# Side chains at a nanobody's interface with uracil phosphoribosyltransferase

The starting design was a 125-residue nanobody modelled against uracil phosphoribosyltransferase, an enzyme of pyrimidine salvage. All structures and binding effects described here were computed, and none is an experimental finding.

Target sequence: MSNVRASSHPLVAHKISILRNKNIKSKQVRELLHEIGQLLAYEATADLPLKSAEPQQSPLASYSCVEVAPRIGLVPILRSGIGFVNALQELLPTARILHLGIFREKISLQPVEYYNKLPSEPNVDQVIVLEPMIATGGTAIAAVSILKDWGIKSKIKFITAVASRQGLSNLHNKHPDVEVFVGVIDEILDDHGYIVPGLGDAGDRLFDTQVQ

Starting design: DVQLVESGGGLVQPGGSLRLSCAASGFTVSDYLMGWFRQAPGKEREFIGAISAGEGILYYAISERGRFTISRDNSKNTLYLQMNSLRPEDTAVYYCAAGRLRVEHIVSPGKYDYWGQGTLVTVSS

Structure prediction before any mutation:
Amino acid sequence: MSNVRASSHPLVAHKISILRNKNIKSKQVRELLHEIGQLLAYEATADLPLKSAEPQQSPLASYSCVEVAPRIGLVPILRSGIGFVNALQELLPTARILHLGIFREKISLQPVEYYNKLPSEPNVDQVIVLEPMIATGGTAIAAVSILKDWGIKSKIKFITAVASRQGLSNLHNKHPDVEVFVGVIDEILDDHGYIVPGLGDAGDRLFDTQVQ
Amino acid sequence: DVQLVESGGGLVQPGGSLRLSCAASGFTVSDYLMGWFRQAPGKEREFIGAISAGEGILYYAISERGRFTISRDNSKNTLYLQMNSLRPEDTAVYYCAAGRLRVEHIVSPGKYDYWGQGTLVTVSS
Repeated sequence: MSNVRASSHPLVAHKISILRNKNIKSKQVRELLHEIGQLLAYEATADLPLKSAEPQQSPLASYSCVEVAPRIGLVPILRSGIGFVNALQELLPTARILHLGIFREKISLQPVEYYNKLPSEPNVDQVIVLEPMIATGGTAIAAVSILKDWGIKSKIKFITAVASRQGLSNLHNKHPDVEVFVGVIDEILDDHGYIVPGLGDAGDRLFDTQVQ
Repeated sequence: DVQLVESGGGLVQPGGSLRLSCAASGFTVSDYLMGWFRQAPGKEREFIGAISAGEGILYYAISERGRFTISRDNSKNTLYLQMNSLRPEDTAVYYCAAGRLRVEHIVSPGKYDYWGQGTLVTVSS
């Protein structure tokens, strides 16, 4: 899969190893996903074009300025995608936040949209989709399809902490042009479509809503 | 007696539009989760979308998003499905349904309590 970029950064591997532990608390889960998000964002933003900006003054001299050229939209898939939003906003403070509500129906695993407040025309040039886990790929595929139908013409980027190999393959087969920046790839999906060893339910772990 | 009656089906050319109605009697549409399904020959009933009780939160199957719009008119106790940009693949019997179910089960036909008898939509030149 030519558009899948698995991180080789030792800090990403280290932090995901901590994140997998069932005993860490939701505050630590949020902190770890924030840190992983920044490391993956560094990789995902490496190709951003620049444009000239008005010269400014350092304490010693006038200097030429640049700024990020495209308008960036961050697309968190609710709920778990929220875990990356602050990490990306610290790097891209003017980025627009374009939430999508998609859930996977429990029995059929069919994706269902329940929240979409995208303006009628794109108000960004590029989007980065944020989702800590790609399991079967169904939610990811749905999100990308929504953004393409909305009118995004540029290459869509996707940041995820843990993905299954099958989910990445499914996403690539449907949307081969999407660039995926993934922290770690797990090989196994269980009978219910969960990644193994995975992280568990990312939303529940972030926000302490696990049902007993 | 609870009854749901679909109407507005018929023959339409590809690229055309059609508006289906579902008139409810025996209950108030805003008290129930109301859904639209369709069934093509030889296939299972397929979820199109739903509108929740109360404030009317809208849910859509991803494959039909953008072409189909659900609305509800409480004064007429009627649910609507607006279908645009119709294709031959949209040929099916269209059903409305009502239930008091959890949203995580809205795709499952077996979770709905009441069904209409359906209205046929044929998309053909």

Residues are numbered sequentially along each chain, without an antibody scheme. The binder's CDR2 residue Tyr59 lay against target strand residues Phe103, Val112 and Tyr114. In the framework, Tyr60 formed a backbone hydrogen bond with target Glu113, Ile62 met target Pro111, Glu113 and Ala142, and Arg65 made a salt bridge with Glu113 while touching target Ile146. From CDR3, Val103 rested on target Phe103 and Val107 on target Glu105.

Each variant carried one substitution in the binder and was compared with the template, the best design up to that point.

## Contacts from CDR3 and CDR2

Asparagine in place of Val107 likely disfavored complex formation, according to the prediction. Valine had offered a compact nonpolar surface to target Glu105, and the variant could not be placed reliably. A polar amide may have been costly to shield from water there.

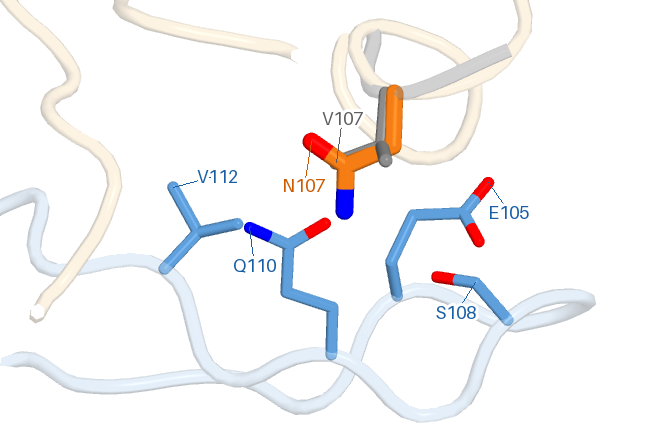
Asparagine (orange) in place of Val107 (gray), overlaid on the template's pose, with target Glu105, Ser108, Gln110 and Val112 in blue. Only one of the repeated predictions is pictured each time, with dashes for its possible hydrogen bonds; the text counts only contacts that most of the models share.

Phenylalanine in place of Tyr59 appeared to impair modelled binding. It kept the ring that had met target Phe103, Val112 and Tyr114, yet gave no dependable pose. This suggested a role for the hydroxyl, although tyrosine's contacts did not reveal one.

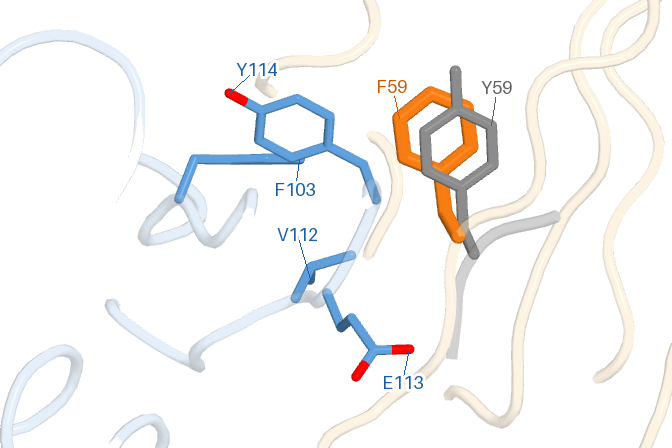
Phenylalanine in place of Tyr59, with target Phe103, Val112, Glu113 and Tyr114.

The variant with lysine in place of Ser108 was predicted to engage the target less strongly than the template did. This CDR3 serine had only grazed target Glu105 and Ile107. Lysine might have paired with the glutamate, but no clear binding mode emerged, perhaps because the long side chain fitted poorly.

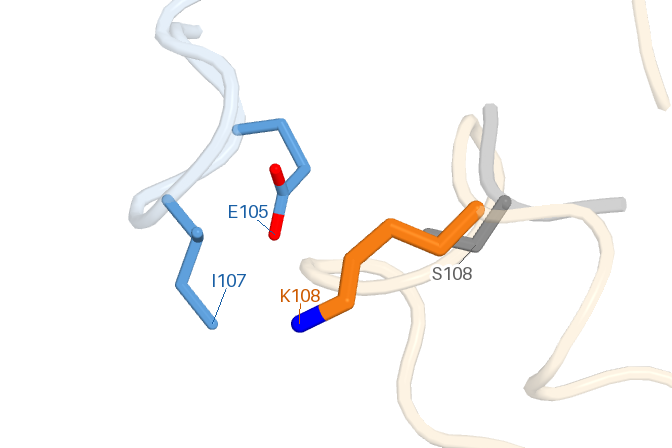
Lysine in place of the binder's Ser108, with target Glu105 and Ile107.

The thing to know about tryptophan in place of Tyr59 was that it weakened the computed interaction. Its placement was uncertain, but the larger ring system may have been the wrong shape for the patch formed by target Phe103, Val112 and Tyr114.

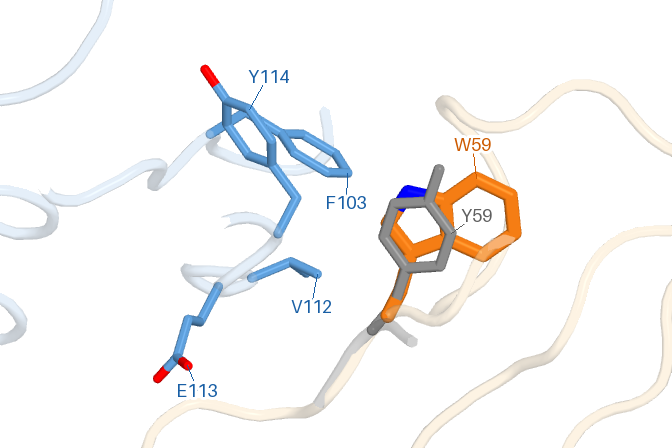
Tryptophan in place of Tyr59, with target Phe103, Val112, Glu113 and Tyr114.

Glycine in place of the binder's Ser108 was predicted to favor complex formation, and this variant became the template. Serine's faint contacts with target Glu105 and Ile107 gave way to no lasting contact at all. Taken with the lysine result, this suggested that the loop benefited from less bulk or more backbone freedom here.

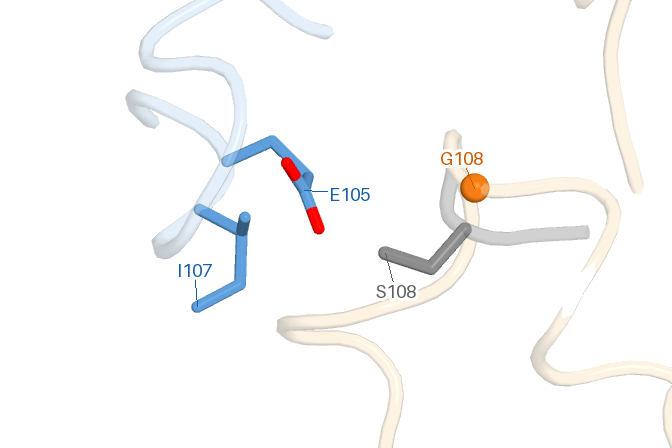
Glycine in place of the binder's Ser108, with target Glu105 and Ile107.

## CDR3 along the target's loop and strands

Aspartate in place of Glu104 appeared to impair predicted binding severely. In the template, glutamate lay against target Lys106, forming both a salt bridge and a backbone hydrogen bond with it. The variant had no trustworthy pose. Aspartate carries the same charge but is one methylene shorter, so it may have been unable to satisfy both interactions at once.

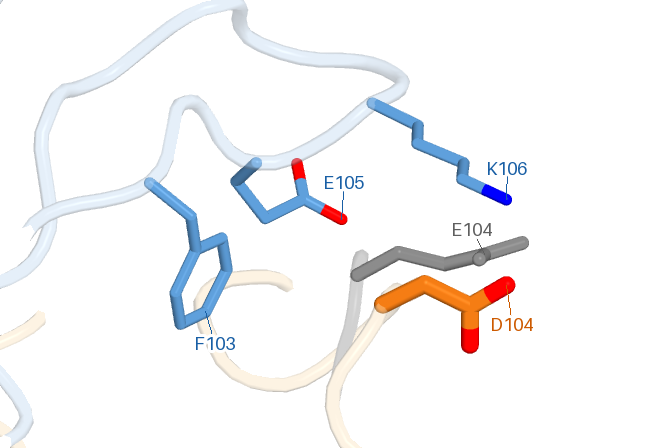
Aspartate in place of Glu104, with target Phe103, Glu105 and Lys106.

With aspartate in place of His105, the modelled binder engaged the target far less strongly than the template did. Histidine had brushed target Glu105, Lys106 and Ile107, while the variant's contacts could not be established. A negative charge near target Glu105 and the binder's own Glu104 was a plausible cause, as was the loss of the ring.

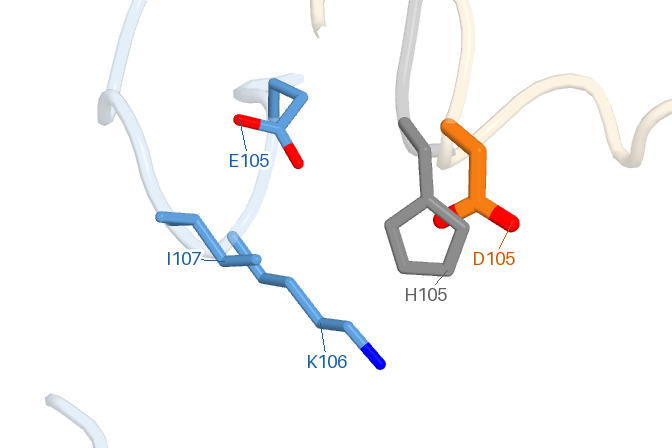
Aspartate in place of His105, with target Glu105, Lys106 and Ile107.

The main point about aspartate in place of Leu101 was that it weakened the predicted interaction. Neither residue kept steady contact with the target, but the backbone hydrogen bond between binder Glu104 and target Lys106 disappeared. Leucine may therefore have helped indirectly, by supporting the shape of CDR3.

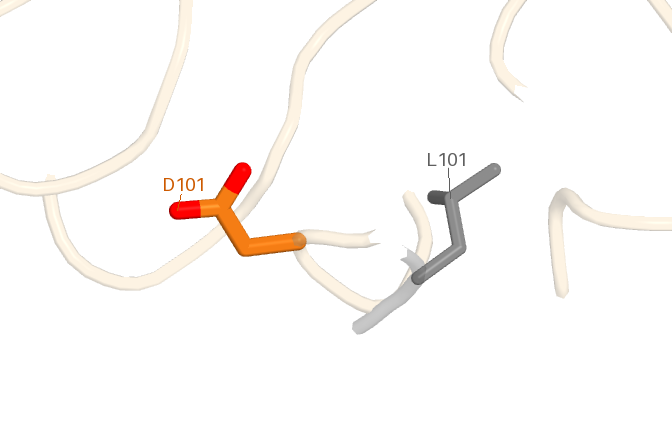
Aspartate in place of Leu101, with the template overlaid on the variant's pose and no target residue near enough to draw.

Isoleucine in place of Val107 likely disfavored complex formation, and by a large computed margin. Valine sat against target Glu105 and Gln110 in this template, whereas isoleucine yielded no convincing pose. Since both are nonpolar and branched, the result pointed to a tight limit on size.

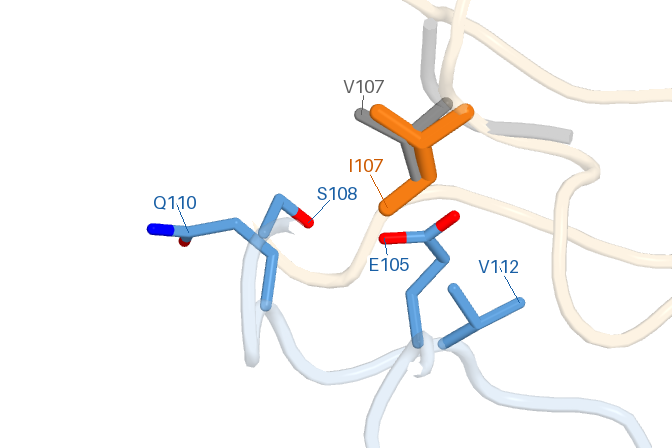
Isoleucine in place of Val107, with target Glu105, Ser108, Gln110 and Val112.

Arginine in place of Ile106 appeared to impair modelled binding greatly. Isoleucine had made only glancing contact with target Phe103, Glu105 and Val112, and the variant's position was unresolved. A long, charged side chain probably suited this partly hydrophobic spot poorly, despite the nearby glutamate.

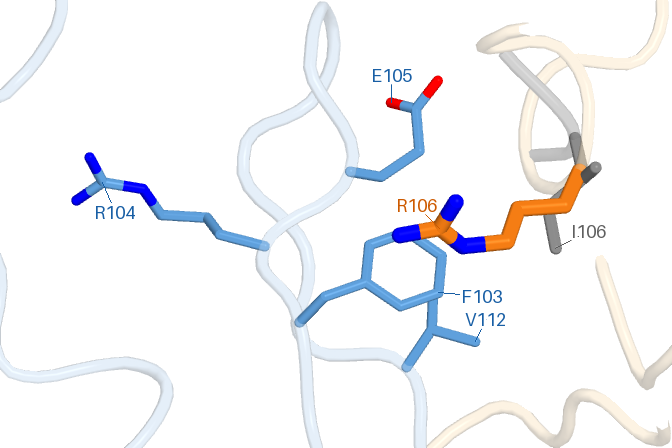
Arginine in place of Ile106, overlaid on the template's pose, with target Phe103, Arg104, Glu105 and Val112.

The variant with lysine in place of Val107 was predicted to engage the target much less strongly than the template did. No reliable arrangement replaced valine's fit against target Glu105 and Gln110. Together with asparagine and isoleucine, lysine suggested that this position needed to be both small and nonpolar.

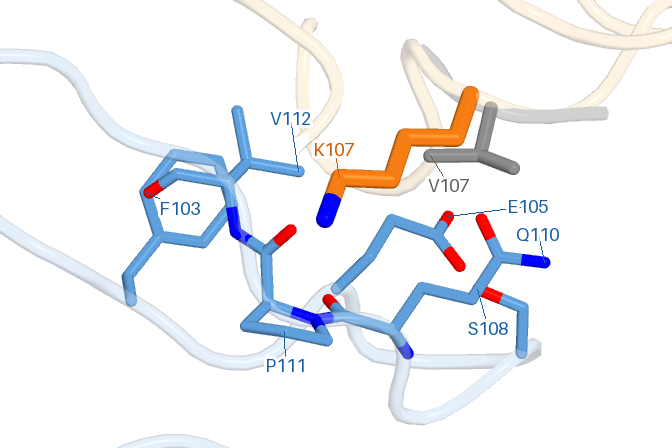
Lysine in place of Val107, overlaid on the template's pose, with target Phe103, Glu105, Ser108, Gln110, Pro111 and Val112.

## CDR2 beside the target's strands

The thing to know about threonine in place of Tyr59 was that it sharply weakened the computed interaction. The pose was uncertain, but threonine was presumably too short to cover target Phe103, Val112 and Tyr114. Neither another aromatic ring nor a hydroxyl on a smaller side chain had stood in for tyrosine.

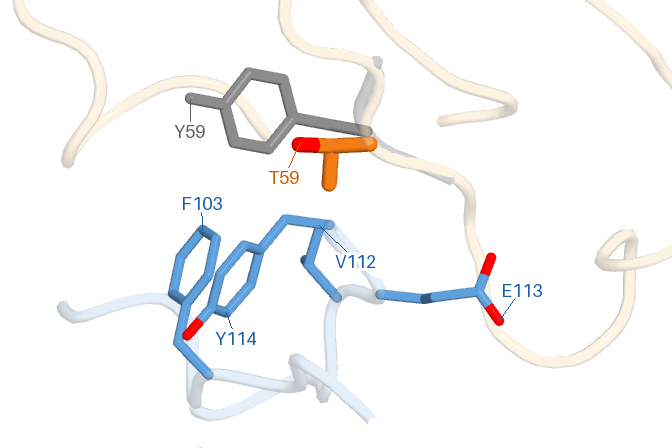
Threonine in place of Tyr59, overlaid on the template's pose, with target Phe103, Val112, Glu113 and Tyr114.

Tyrosine in place of Leu58 likely favored complex formation in the model, and it joined Gly108 in the template. Like leucine, it only skimmed target Glu113 and Tyr114, so its own contacts did not explain the gain. Elsewhere, the binder's framework residue Phe47 came to rest on target Val112, possibly reflecting a small shift in how the nanobody sat.

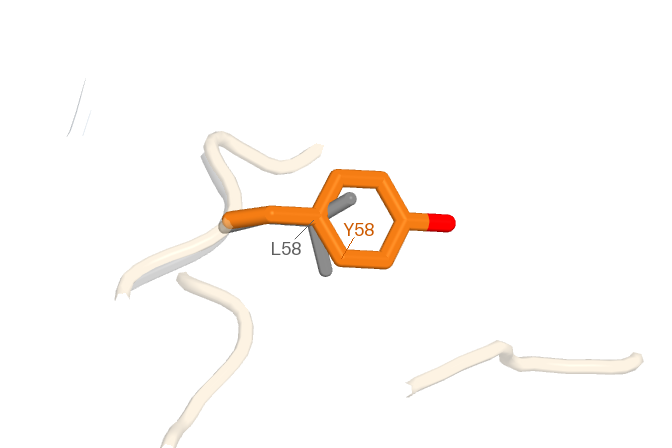
Tyrosine in place of Leu58, with no target residue near enough to draw.

## CDR3 facing target Lys106 and Ile107

Aspartate in place of Glu104, now on the template carrying Tyr58, again appeared to impair predicted binding severely. Glutamate had retained its salt bridge and backbone hydrogen bond with target Lys106, and the variant again lacked a credible pose, consistent with a loss of reach.

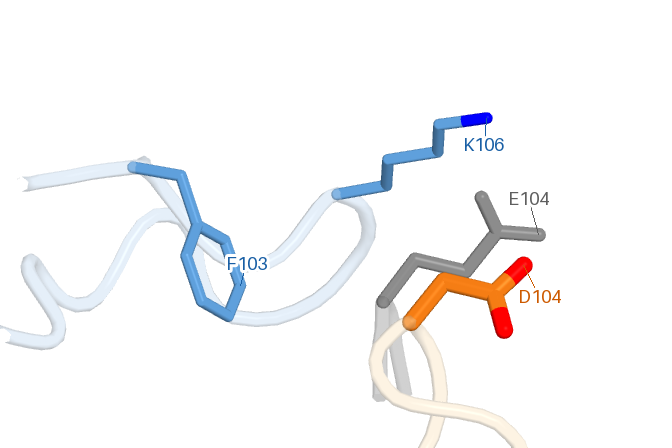
Aspartate in place of Glu104, with target Phe103 and Lys106.

With tyrosine in place of His105, the binder was predicted to engage the target more strongly than the template did, and the substitution was carried forward. Histidine had by then been resting on target Ile107, while tyrosine lay against both Lys106 and Ile107. Its larger, uncharged ring plausibly covered more of their hydrocarbon surface, which the aspartate tried earlier was ill suited to do.

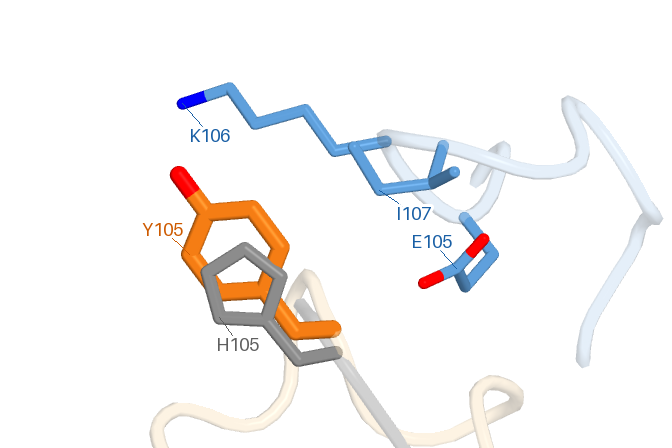
Tyrosine in place of His105, with target Glu105, Lys106 and Ile107.

The point to note about aspartate in place of Glu104, this time beside Tyr105, was that it still greatly weakened the modelled interaction. Glutamate had kept its hold on target Lys106, and the variant could not be positioned with confidence. The neighboring tyrosine's added contact apparently did not compensate for the shorter side chain.

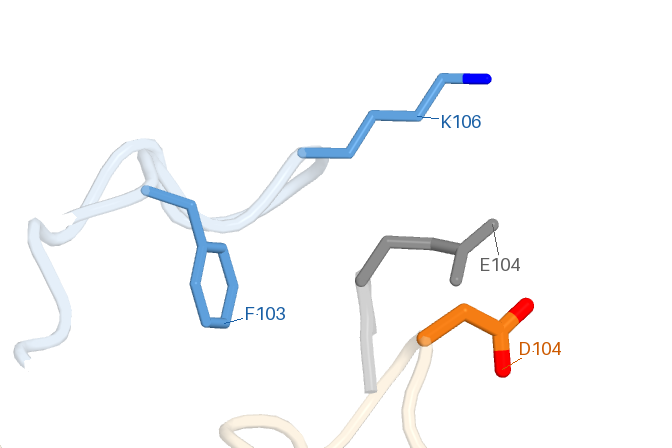
Aspartate in place of Glu104, shown with target Phe103 and Lys106.

## The interface as a whole

The best design combined tyrosine in place of Leu58, tyrosine in place of His105 and glycine in place of Ser108. It ranked far above the starting design in predicted binding, and its interface was modelled with moderate confidence.

Final design: DVQLVESGGGLVQPGGSLRLSCAASGFTVSDYLMGWFRQAPGKEREFIGAISAGEGIYYYAISERGRFTISRDNSKNTLYLQMNSLRPEDTAVYYCAAGRLRVEYIVGPGKYDYWGQGTLVTVSS

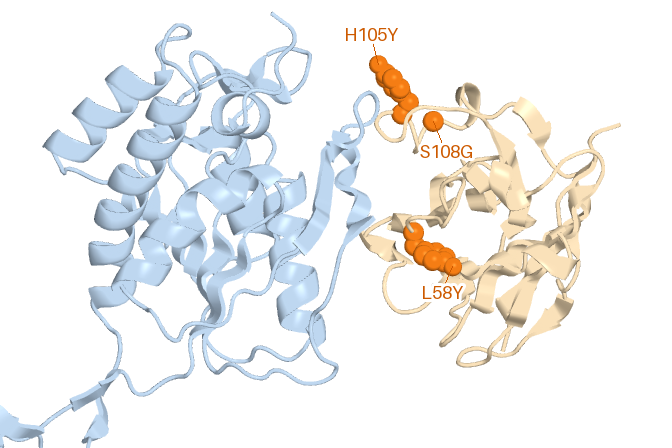
The whole final complex, with the target pale blue, the binder pale orange and the side chains that differ from the start as orange spheres.

Along the target's strands, the predictions favored tyrosine at binder position 59, covering target Phe103, Val112 and Tyr114. The framework residues Phe47, Tyr60, Ile62 and Arg65 supported this contact area, with Arg65 forming salt bridges to target Glu113 and Asp149, although none of them was varied. In CDR3, the predictions favored glutamate's full reach at 104 for target Lys106, tyrosine's broad ring at 105 for target Lys106 and Ile107, hydrophobic isoleucine at 106 against target Val112, and compact valine at 107 against target Glu105 and Gln110. At the margins they preferred tyrosine at 58, leucine at 101 and glycine at 108.

The predictions argued against aspartate at binder positions 101, 104 and 105, and against long positive side chains at 106 through 108, even with target Glu105 close by. They also disfavored seemingly conservative substitutions at Tyr59, Glu104 and Val107, where a single hydroxyl or methylene was enough to change the outcome.